# Interface edits in a minibinder against SecB

Target, preprotein translocase subunit SecB from Bacteroidales: MKQAVFSLKNYSVVKVMLDLENIPPQCIFDLKIEPSGIYFQRERQYVLDLVFKASYKKENTDIEVINIKLKAVFSFGDMVQAGTIPPYFYANSIAIIFPYVRAFVSTITLQANVAPIMIPTLNVSLLEHELRRNTVLK

Starting design, a 64-residue minibinder: QEEDKMRFKGRPDDKEGFLAFFDEEFKETAKVAERLRKDGNEEEARAVLQMLSDEYAVFEKLFQ

Modelled complex:
């Protein structure tokens, strides 16, 4: 069997804020997604933090509706040179974990007995650069 | 640019709107899954498709 270069080991949603009280009809949300990570070289593990925020504007004020923090742990296979991160890891790690955020939001809004908030597949490739920039080696 | 941020309408208006949403999402997720598969993330590629299928199944039950 062929060992993967890296794989998702687990994730957790560790912070959740949801404020549905006054969302206007036909609301258009502005998203802010803030990725960062710590690569633990000896353990060959990368811990990715993804902060997901959704808001709308009311009278020139941003009203936050969703604020979620997800932590994901990726492990790297033995074929990866110590202290290095494969170049495609940054784009793929975000693409792997983003659907978990989507599923979480649709699920909790459904459980709140409201019309679910459905986050579409977004072009998250722009976040690759931000994740790479916000990666710390330890 | 950076200020042309990701924006989305979070709540489709009706059943047809929800169905159109999932039709587009399956197409987009298939593209993501193919990229992941080609890069050696086969298990993760399968997982993202399965997750969207599971979401659709839940949504489908809402419109009886």
């Amino acid at each position: 069997m062929k060992q993967a270069v890296f794989s998702l080991k687990n994730y957790s949603v560790v912070k959740v804020m949801l404020d549905l009280e006054n969302i206007p009809p036909q609301c258009i949300f502005d998203l802010k997604i803030e990725p960062s990570g710590i690569y633990f070289q000896r353990e060959r593990q990368y811990v990715l933090d993804l902060v997901f925020k959704a808001s709308y504007k009311k009278e020139n004020t941003d009203i936050e509706v969703i604020n979620i923090k997800l932590k994901a742990v990726f492990s790297f296979g033995d074929m990866v040179q110590a202290g290095t991160i494969p170049p495609y890891f940054y784009a793929n790690s975000i693409a792997i974990i983003f659907p978990y955020v989507r599923a979480f939001v649709s699920t909790i809004t459904l459980q709140a007995n409201v019309a679910p908030i459905m986050i579409p597949t977004l072009n998250v490739s722009l976040l690759e650069h931000e994740l790479r920039r916000n990666t710390v080696l330890k | 640019q950076e200020e042309d941020k990701m924006r989305f309408k979070g709540r489709p208006d009706d059943k047809e709107g929800f169905l159109a949403f999932f039709d587009e999402e399956f197409k987009e997720t298939a593209k993501v899954a193919e990229r992941l598969r080609k890069d050696g993330n086969e298990e993760e590629a399968r997982a993202v498709l399965q997750m969207l299928s599971d979401e659709y199944a839940v949504f489908e039950k809402l419109f009886q």

The binder's strand pairs with the target strand that carries Phe29 and Leu31. Its first helix lies over target loop residues Met118 to Thr121 and reaches target Tyr88 and Asn92. Its second helix follows the target's helical surface from Ile96 to Leu110. All structures and outcomes here are computed, so each verdict on binding is a prediction from a modeled interface, not a measurement.

## Round 1: M6L + V58L

M6L + V58L comes out about level with the starting design and is not kept. Binder Leu6 retains methionine's backbone hydrogen bond to target Leu31 and its packing against Leu31 and Leu122, but loses Ile33. Binder Leu58 rests on target Leu110, which valine only grazes, while binder Arg11 and Glu55 give up contacts. The gains and losses may cancel.

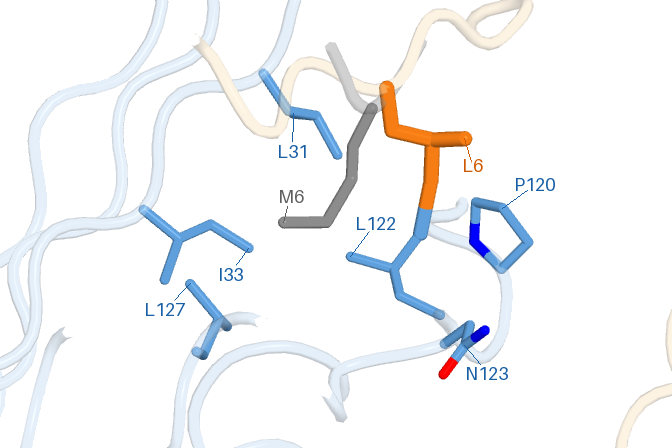
M6L near target Leu31, Ile33 and Leu122, with the old side chain gray, the new one orange and target residues blue. These views use one predicted model apiece and draw its polar contacts as dashes; the text follows the consensus of the predictions, so the two can differ.

## Round 2: E25K + L62D

E25K + L62D is predicted to diminish binding sharply and is dropped. Binder Glu25 forms a salt bridge with target Arg102 and hydrogen bonds with Thr121, and binder Leu62 lies against target Leu110. The edited binder cannot be placed reliably, so its contacts are unknown. Lysine beside arginine and a carboxylate beside leucine are both plausible penalties.

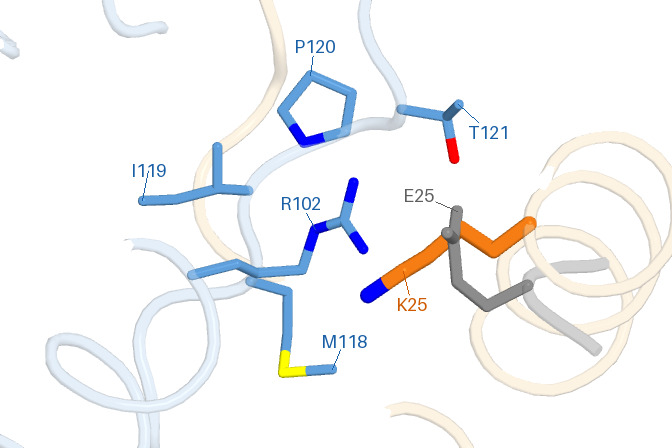
E25K near target Arg102, Pro120 and Thr121.

## Round 3: M51I + L62R

M51I + L62R outperforms the starting design in silico, and both edits are carried forward. In the binder's second helix, Ile51 keeps methionine's packing against target Pro99 and Tyr100 but loses Ala103. Binder Arg62 still touches target Leu110 and adds hydrogen bonds to its backbone and to Asn113. Arginine's long stem and polar tip may suit this spot, although neither edit is tested alone.

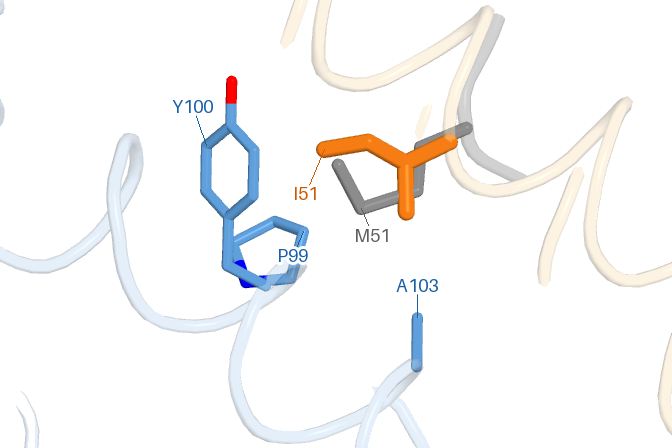
M51I near target Pro99, Tyr100 and Ala103.

## Round 4: M6L + G10R

M6L + G10R is predicted to boost binding, giving a new best design so far. In the binder's loop, Gly10 offers only a backbone hydrogen bond to target Met118. Arg10 pairs with target Cys27 instead, lies against Ile23 and Phe29, and hydrogen bonds to the backbones of Ile23 and Ala115. Binder Arg11 gives up its own contacts there. Binder Leu6 adds packing against target Ile33 and Leu122. The level result with M6L in round 1 points toward Arg10 as the cause, but the backgrounds differ.

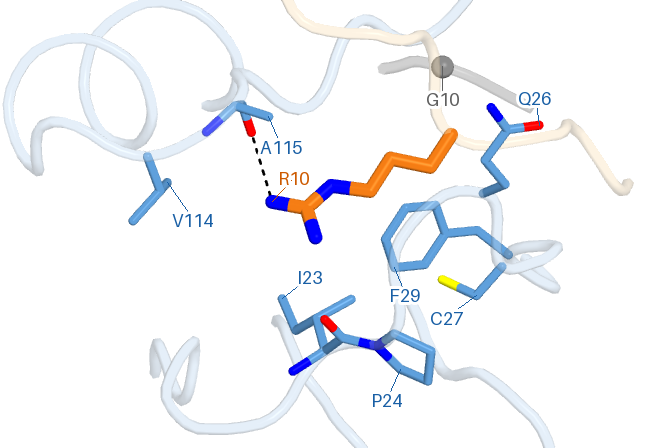
G10R near target Ile23, Cys27, Phe29 and Ala115.

## Round 5: K9G + F59H

K9G + F59H is inferior by the score to the best design so far and is set aside. Binder Gly9 loses lysine's packing against target Gln26 and Ile28, and neighboring binder Arg10 loses its packing too. Binder His59 keeps phenylalanine's contacts with target Ser106, Leu110, Pro116 and Met118, adding a hydrogen bond to Ser106. The losses cluster around the binder's strand, which a flexible glycine may loosen.

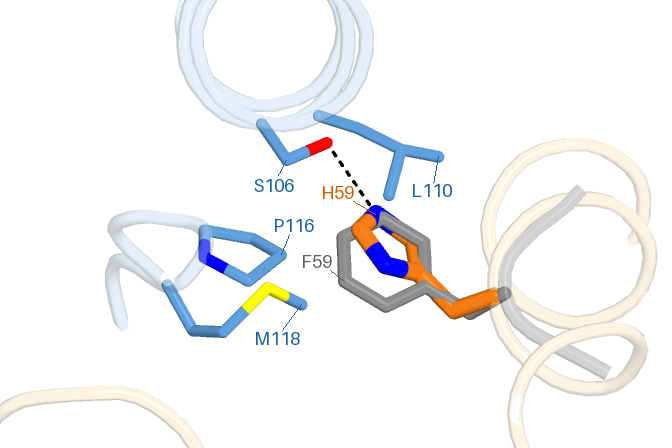
F59H near target Ser106, Leu110, Pro116 and Met118.

## Round 6: D13N + N41Y

D13N + N41Y comes out far behind in the prediction and is discarded. Binder loop residue 13 touches target Ala115 either way. In another binder loop, Asn41 hydrogen bonds to target Asn92 and the Phe6 backbone, whereas Tyr41 only packs against those residues and Ala4. Binder Asp39 and Glu44 also lose packing, suggesting that the ring disturbs a closely fitted polar patch.

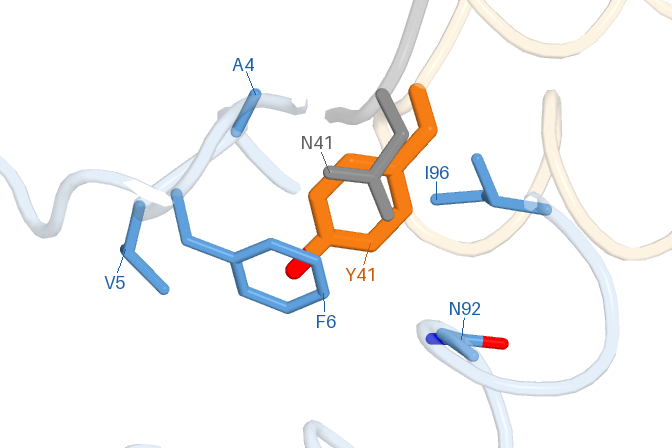
N41Y near target Ala4, Phe6 and Asn92.

## Round 7: E25T + L52W

E25T + L52W leaves predicted binding about unchanged and is not adopted. Binder Thr25 still touches target Arg102 but lacks glutamate's salt bridge and its hydrogen bonds to target Thr121. Binder Leu52 only brushes target Arg102, and Trp52 finds no consistent partner. The contacts do not explain why these losses cost so little.

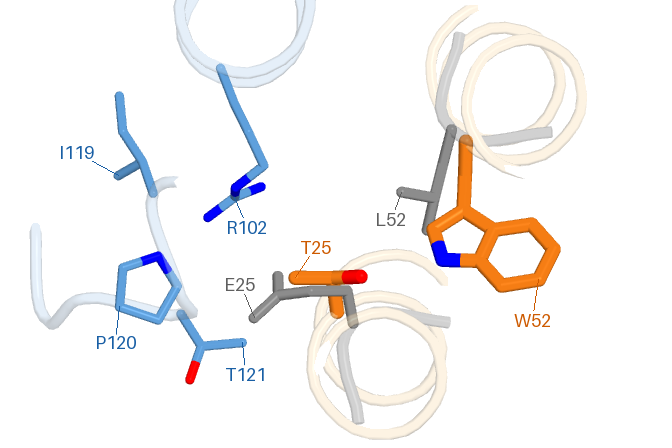
E25T + L52W with target Arg102, Pro120 and Thr121.

## Round 8: F8M + N41W

F8M + N41W underperforms in silico, so the best design so far stands. Binder Met8 preserves the strand pairing with target Phe29 and most of phenylalanine's packing, exchanging target Pro120 for Met118. Binder Trp41 spreads over target Ala4, Phe6, Asn92 and Ile96 without asparagine's hydrogen bonds. As with tyrosine, broader packing appears a poor substitute for them.

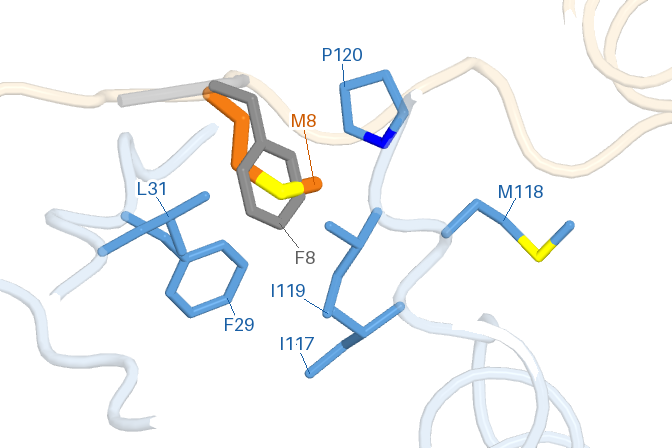
F8M near target Phe29, Leu31, Ile117 and Ile119.

## Round 9: R10V + D13E

R10V + D13E is predicted to diminish binding and is not kept. Binder Val10 holds on to target Cys27 and Phe29, but its short nonpolar side chain cannot reproduce arginine's hydrogen bonds to target Ile23 and Ala115. Binder Glu13 loses aspartate's contact with target Ala115 and only skims Gln26. Either change could weaken the loop's hold.

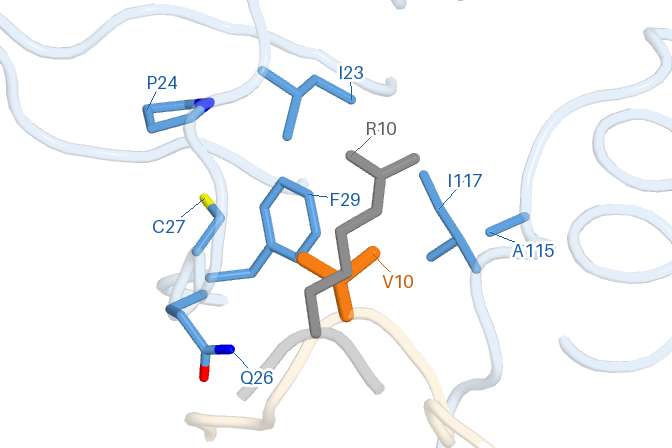
R10V near target Ile23, Cys27, Phe29 and Ala115.

## Round 10: V48F + F59Y

By the score, V48F + F59Y is inferior, and both edits are dropped. In the binder's second helix, Phe48 meets target Pro99 as valine does, and Tyr59 keeps all of phenylalanine's partners. Binder Lys9 loses target Gln26. The added bulk gains no new partner, but the contacts offer no clear cause for the decline.

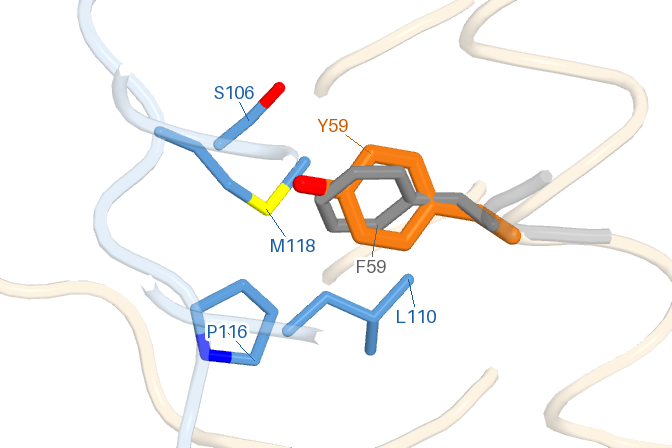
F59Y near target Ser106, Leu110, Pro116 and Met118.

## Round 11: V48A + F59H

V48A + F59H comes out ahead in the prediction and becomes the best design so far. Binder Ala48 scarcely reaches valine's partner, target Pro99. Binder His59 keeps target Pro116 and Met118 but loses Ser106 and Leu110. These thinner contacts do not explain the gain. F59H falls behind with K9G in the same background, so the accompanying edit matters; a smaller residue 48 may let the helix settle more comfortably.

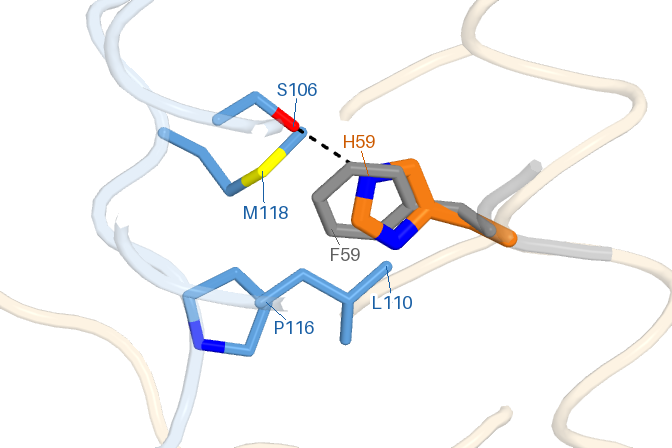
F59H with target Ser106, Leu110, Pro116 and Met118.

## Round 12: R10P + R35Q

R10P + R35Q underperforms the best design so far in silico and is set aside. Binder Pro10 packs against target Cys27, Phe29 and Ile117 and makes a backbone hydrogen bond with Met118, but loses arginine's bonds to Cys27 and Ala115. In the binder's first helix, the shorter Gln35 loses arginine's hydrogen bond to target Asn92. Both losses may contribute.

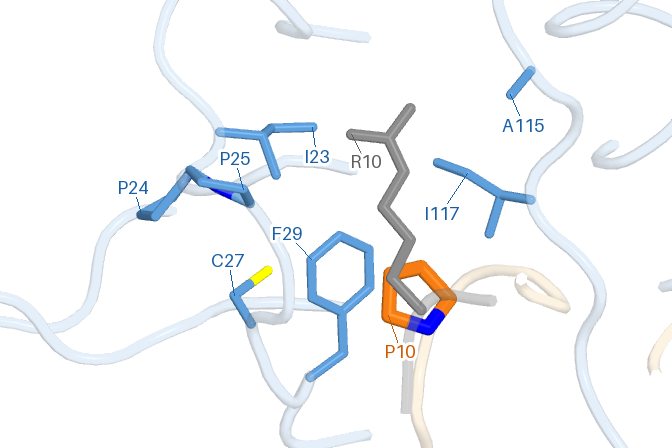
R10P near target Cys27, Phe29, Ala115 and Ile117.

## Round 13: R10P + D39Q

R10P + D39Q comes out behind in the prediction and is not adopted. Here binder Pro10 touches only target Phe29. Binder Gln39 stays against target Tyr88 but lacks aspartate's hydrogen bond to target Asn92, and binder Asn41 loses its bond to that residue too. Both proline variants also disturb the Asn92 contacts, so proline's own cost is uncertain.

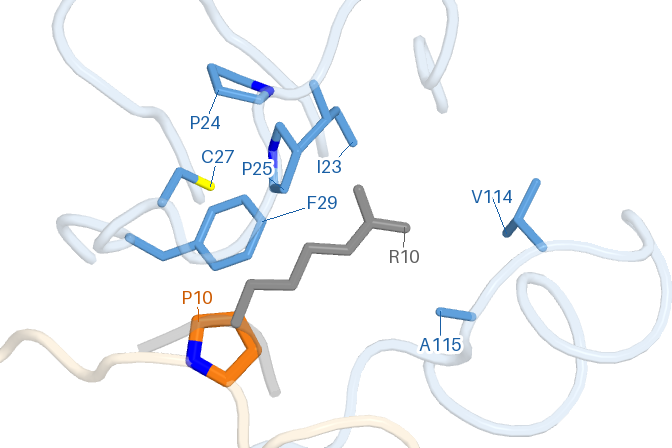
R10P near target Ile23, Cys27, Phe29 and Ala115.

## Round 14: R7A + L36S

R7A + L36S is predicted to diminish binding greatly and is discarded. On the binder's strand, Ala7 gives up arginine's salt bridge with target Asp30 and its packing against Ile28. In the first helix, binder Leu36 covers target Asn92 and Ile96, while the small, polar Ser36 hardly reaches Ile96. Weakening two separate parts of the interface may account for the size of the drop.

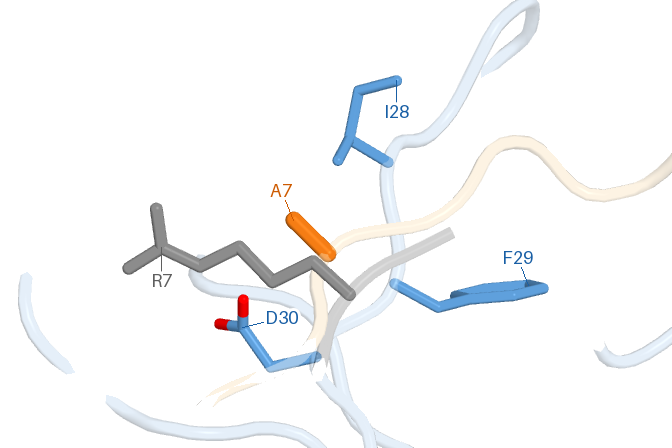
R7A near target Ile28, Phe29 and Asp30.

## Round 15: F21Y + R62L

F21Y + R62L is inferior by the score and is not kept. Binder Phe21 lies across target Met118, Ile119 and Pro120; Tyr21 gains a hydrogen bond to the Met118 backbone but leaves the other two. Binder Leu62 keeps target Pro116 and loses arginine's contact with Leu110. The new hydroxyl may draw the ring off its nonpolar seat, though the reversal at position 62 could also be responsible.

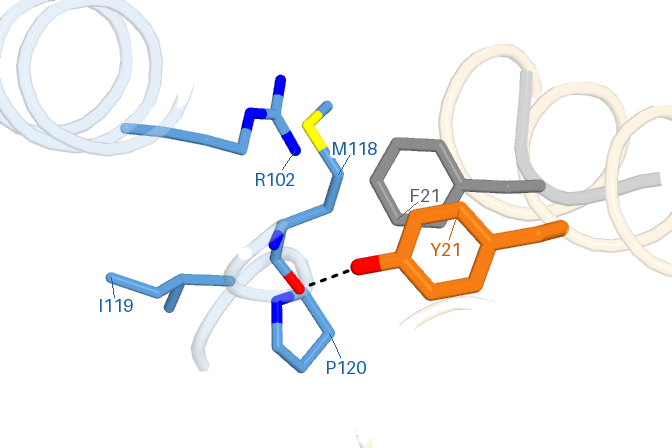
F21Y near target Met118, Ile119 and Pro120.

## Round 16: L36F + I51R

In silico, L36F + I51R underperforms, leaving the best design so far in place. Binder Phe36 keeps target Ile96 but shifts from Asn92 to Ala95, and binder Asn41 loses its packing against Ile96. Binder Arg51 retains target Pro99 and Tyr100 and adds Ala103, yet forms no salt bridge. Crowding at position 36 or an unpaired charge at 51 could explain the result.

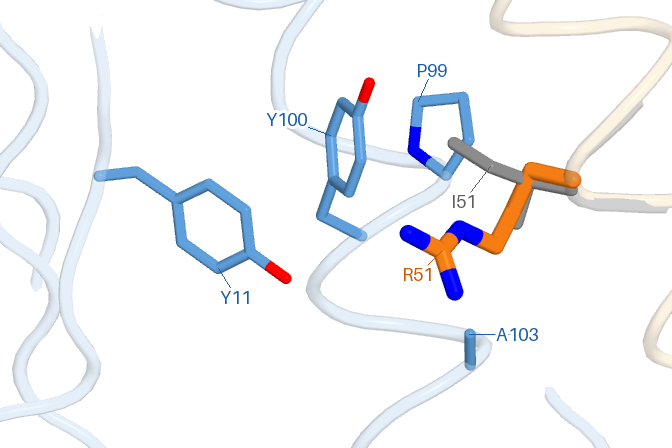
I51R near target Pro99, Tyr100 and Ala103.

## Round 17: L36Y + H59Y

L36Y + H59Y comes out far behind in the prediction and is dropped. Binder Tyr36 keeps target Ile96 but loses Asn92. Nearby, binder Arg35 loses its hydrogen bond to target Asn92, and binder Asp39 leaves target Tyr88. Binder Tyr59 keeps target Pro116 while trading Met118 for Leu110. The clustered losses suggest that a ring at position 36 unsettles the end of the first helix, although Tyr59 may share the cost.

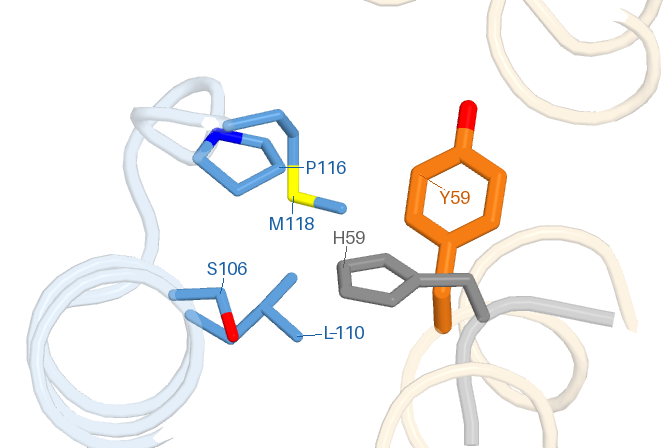
H59Y near target Leu110, Pro116 and Met118.

## The best design and what the target wants

The best design overall comes from round 11 and is far superior to the start by the score, with a confidently predicted interface. It carries M6L + G10R + V48A + M51I + F59H + L62R.

Final design: QEEDKLRFKRRPDDKEGFLAFFDEEFKETAKVAERLRKDGNEEEARAALQILSDEYAVHEKRFQ

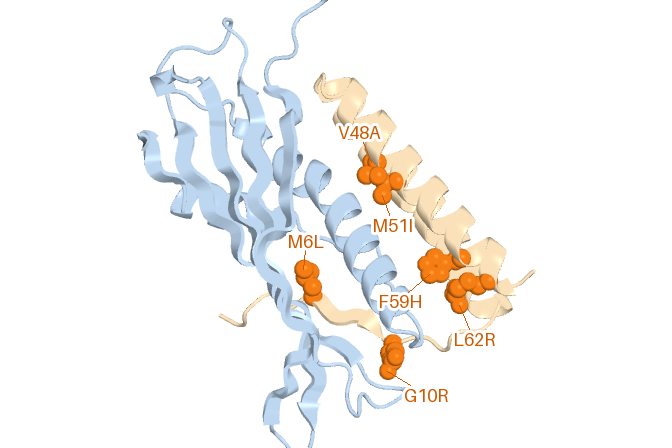
The whole final complex, with the target pale blue, the binder pale orange and the side chains that differ from the start as orange spheres.

Because the edits come in pairs, preferences at single positions are inferences. The predictions favor a binder strand paired with target Phe29 and Leu31, with hydrophobic side chains at binder positions 6 and 8 and Arg7 facing target Asp30. Just beyond it, they favor binder Arg10, which can both pack and hydrogen bond to the target's backbone. Binder Phe21 supplies a nonpolar ring for target Met118 to Pro120.

Around target Asn92 and Ile96, the favored arrangement is a medium-sized aliphatic residue, binder Leu36, among the hydrogen-bonding binder residues Arg35, Asp39 and Asn41. Along the binder's second helix, the predictions favor a small Ala48 together with His59, and a nonpolar Ile51 together with Arg62.

The predictions disfavor binders with aromatic rings at 36 or 41, tyrosine at 21 or 59, glycine at 9, or valine or proline at 10. Binder position 25 tolerates threonine alongside Trp52, so its salt bridge appears dispensable. Lysine there combined with aspartate at 62 is strongly disfavored, as is shortening binder Arg7 and Leu36 together.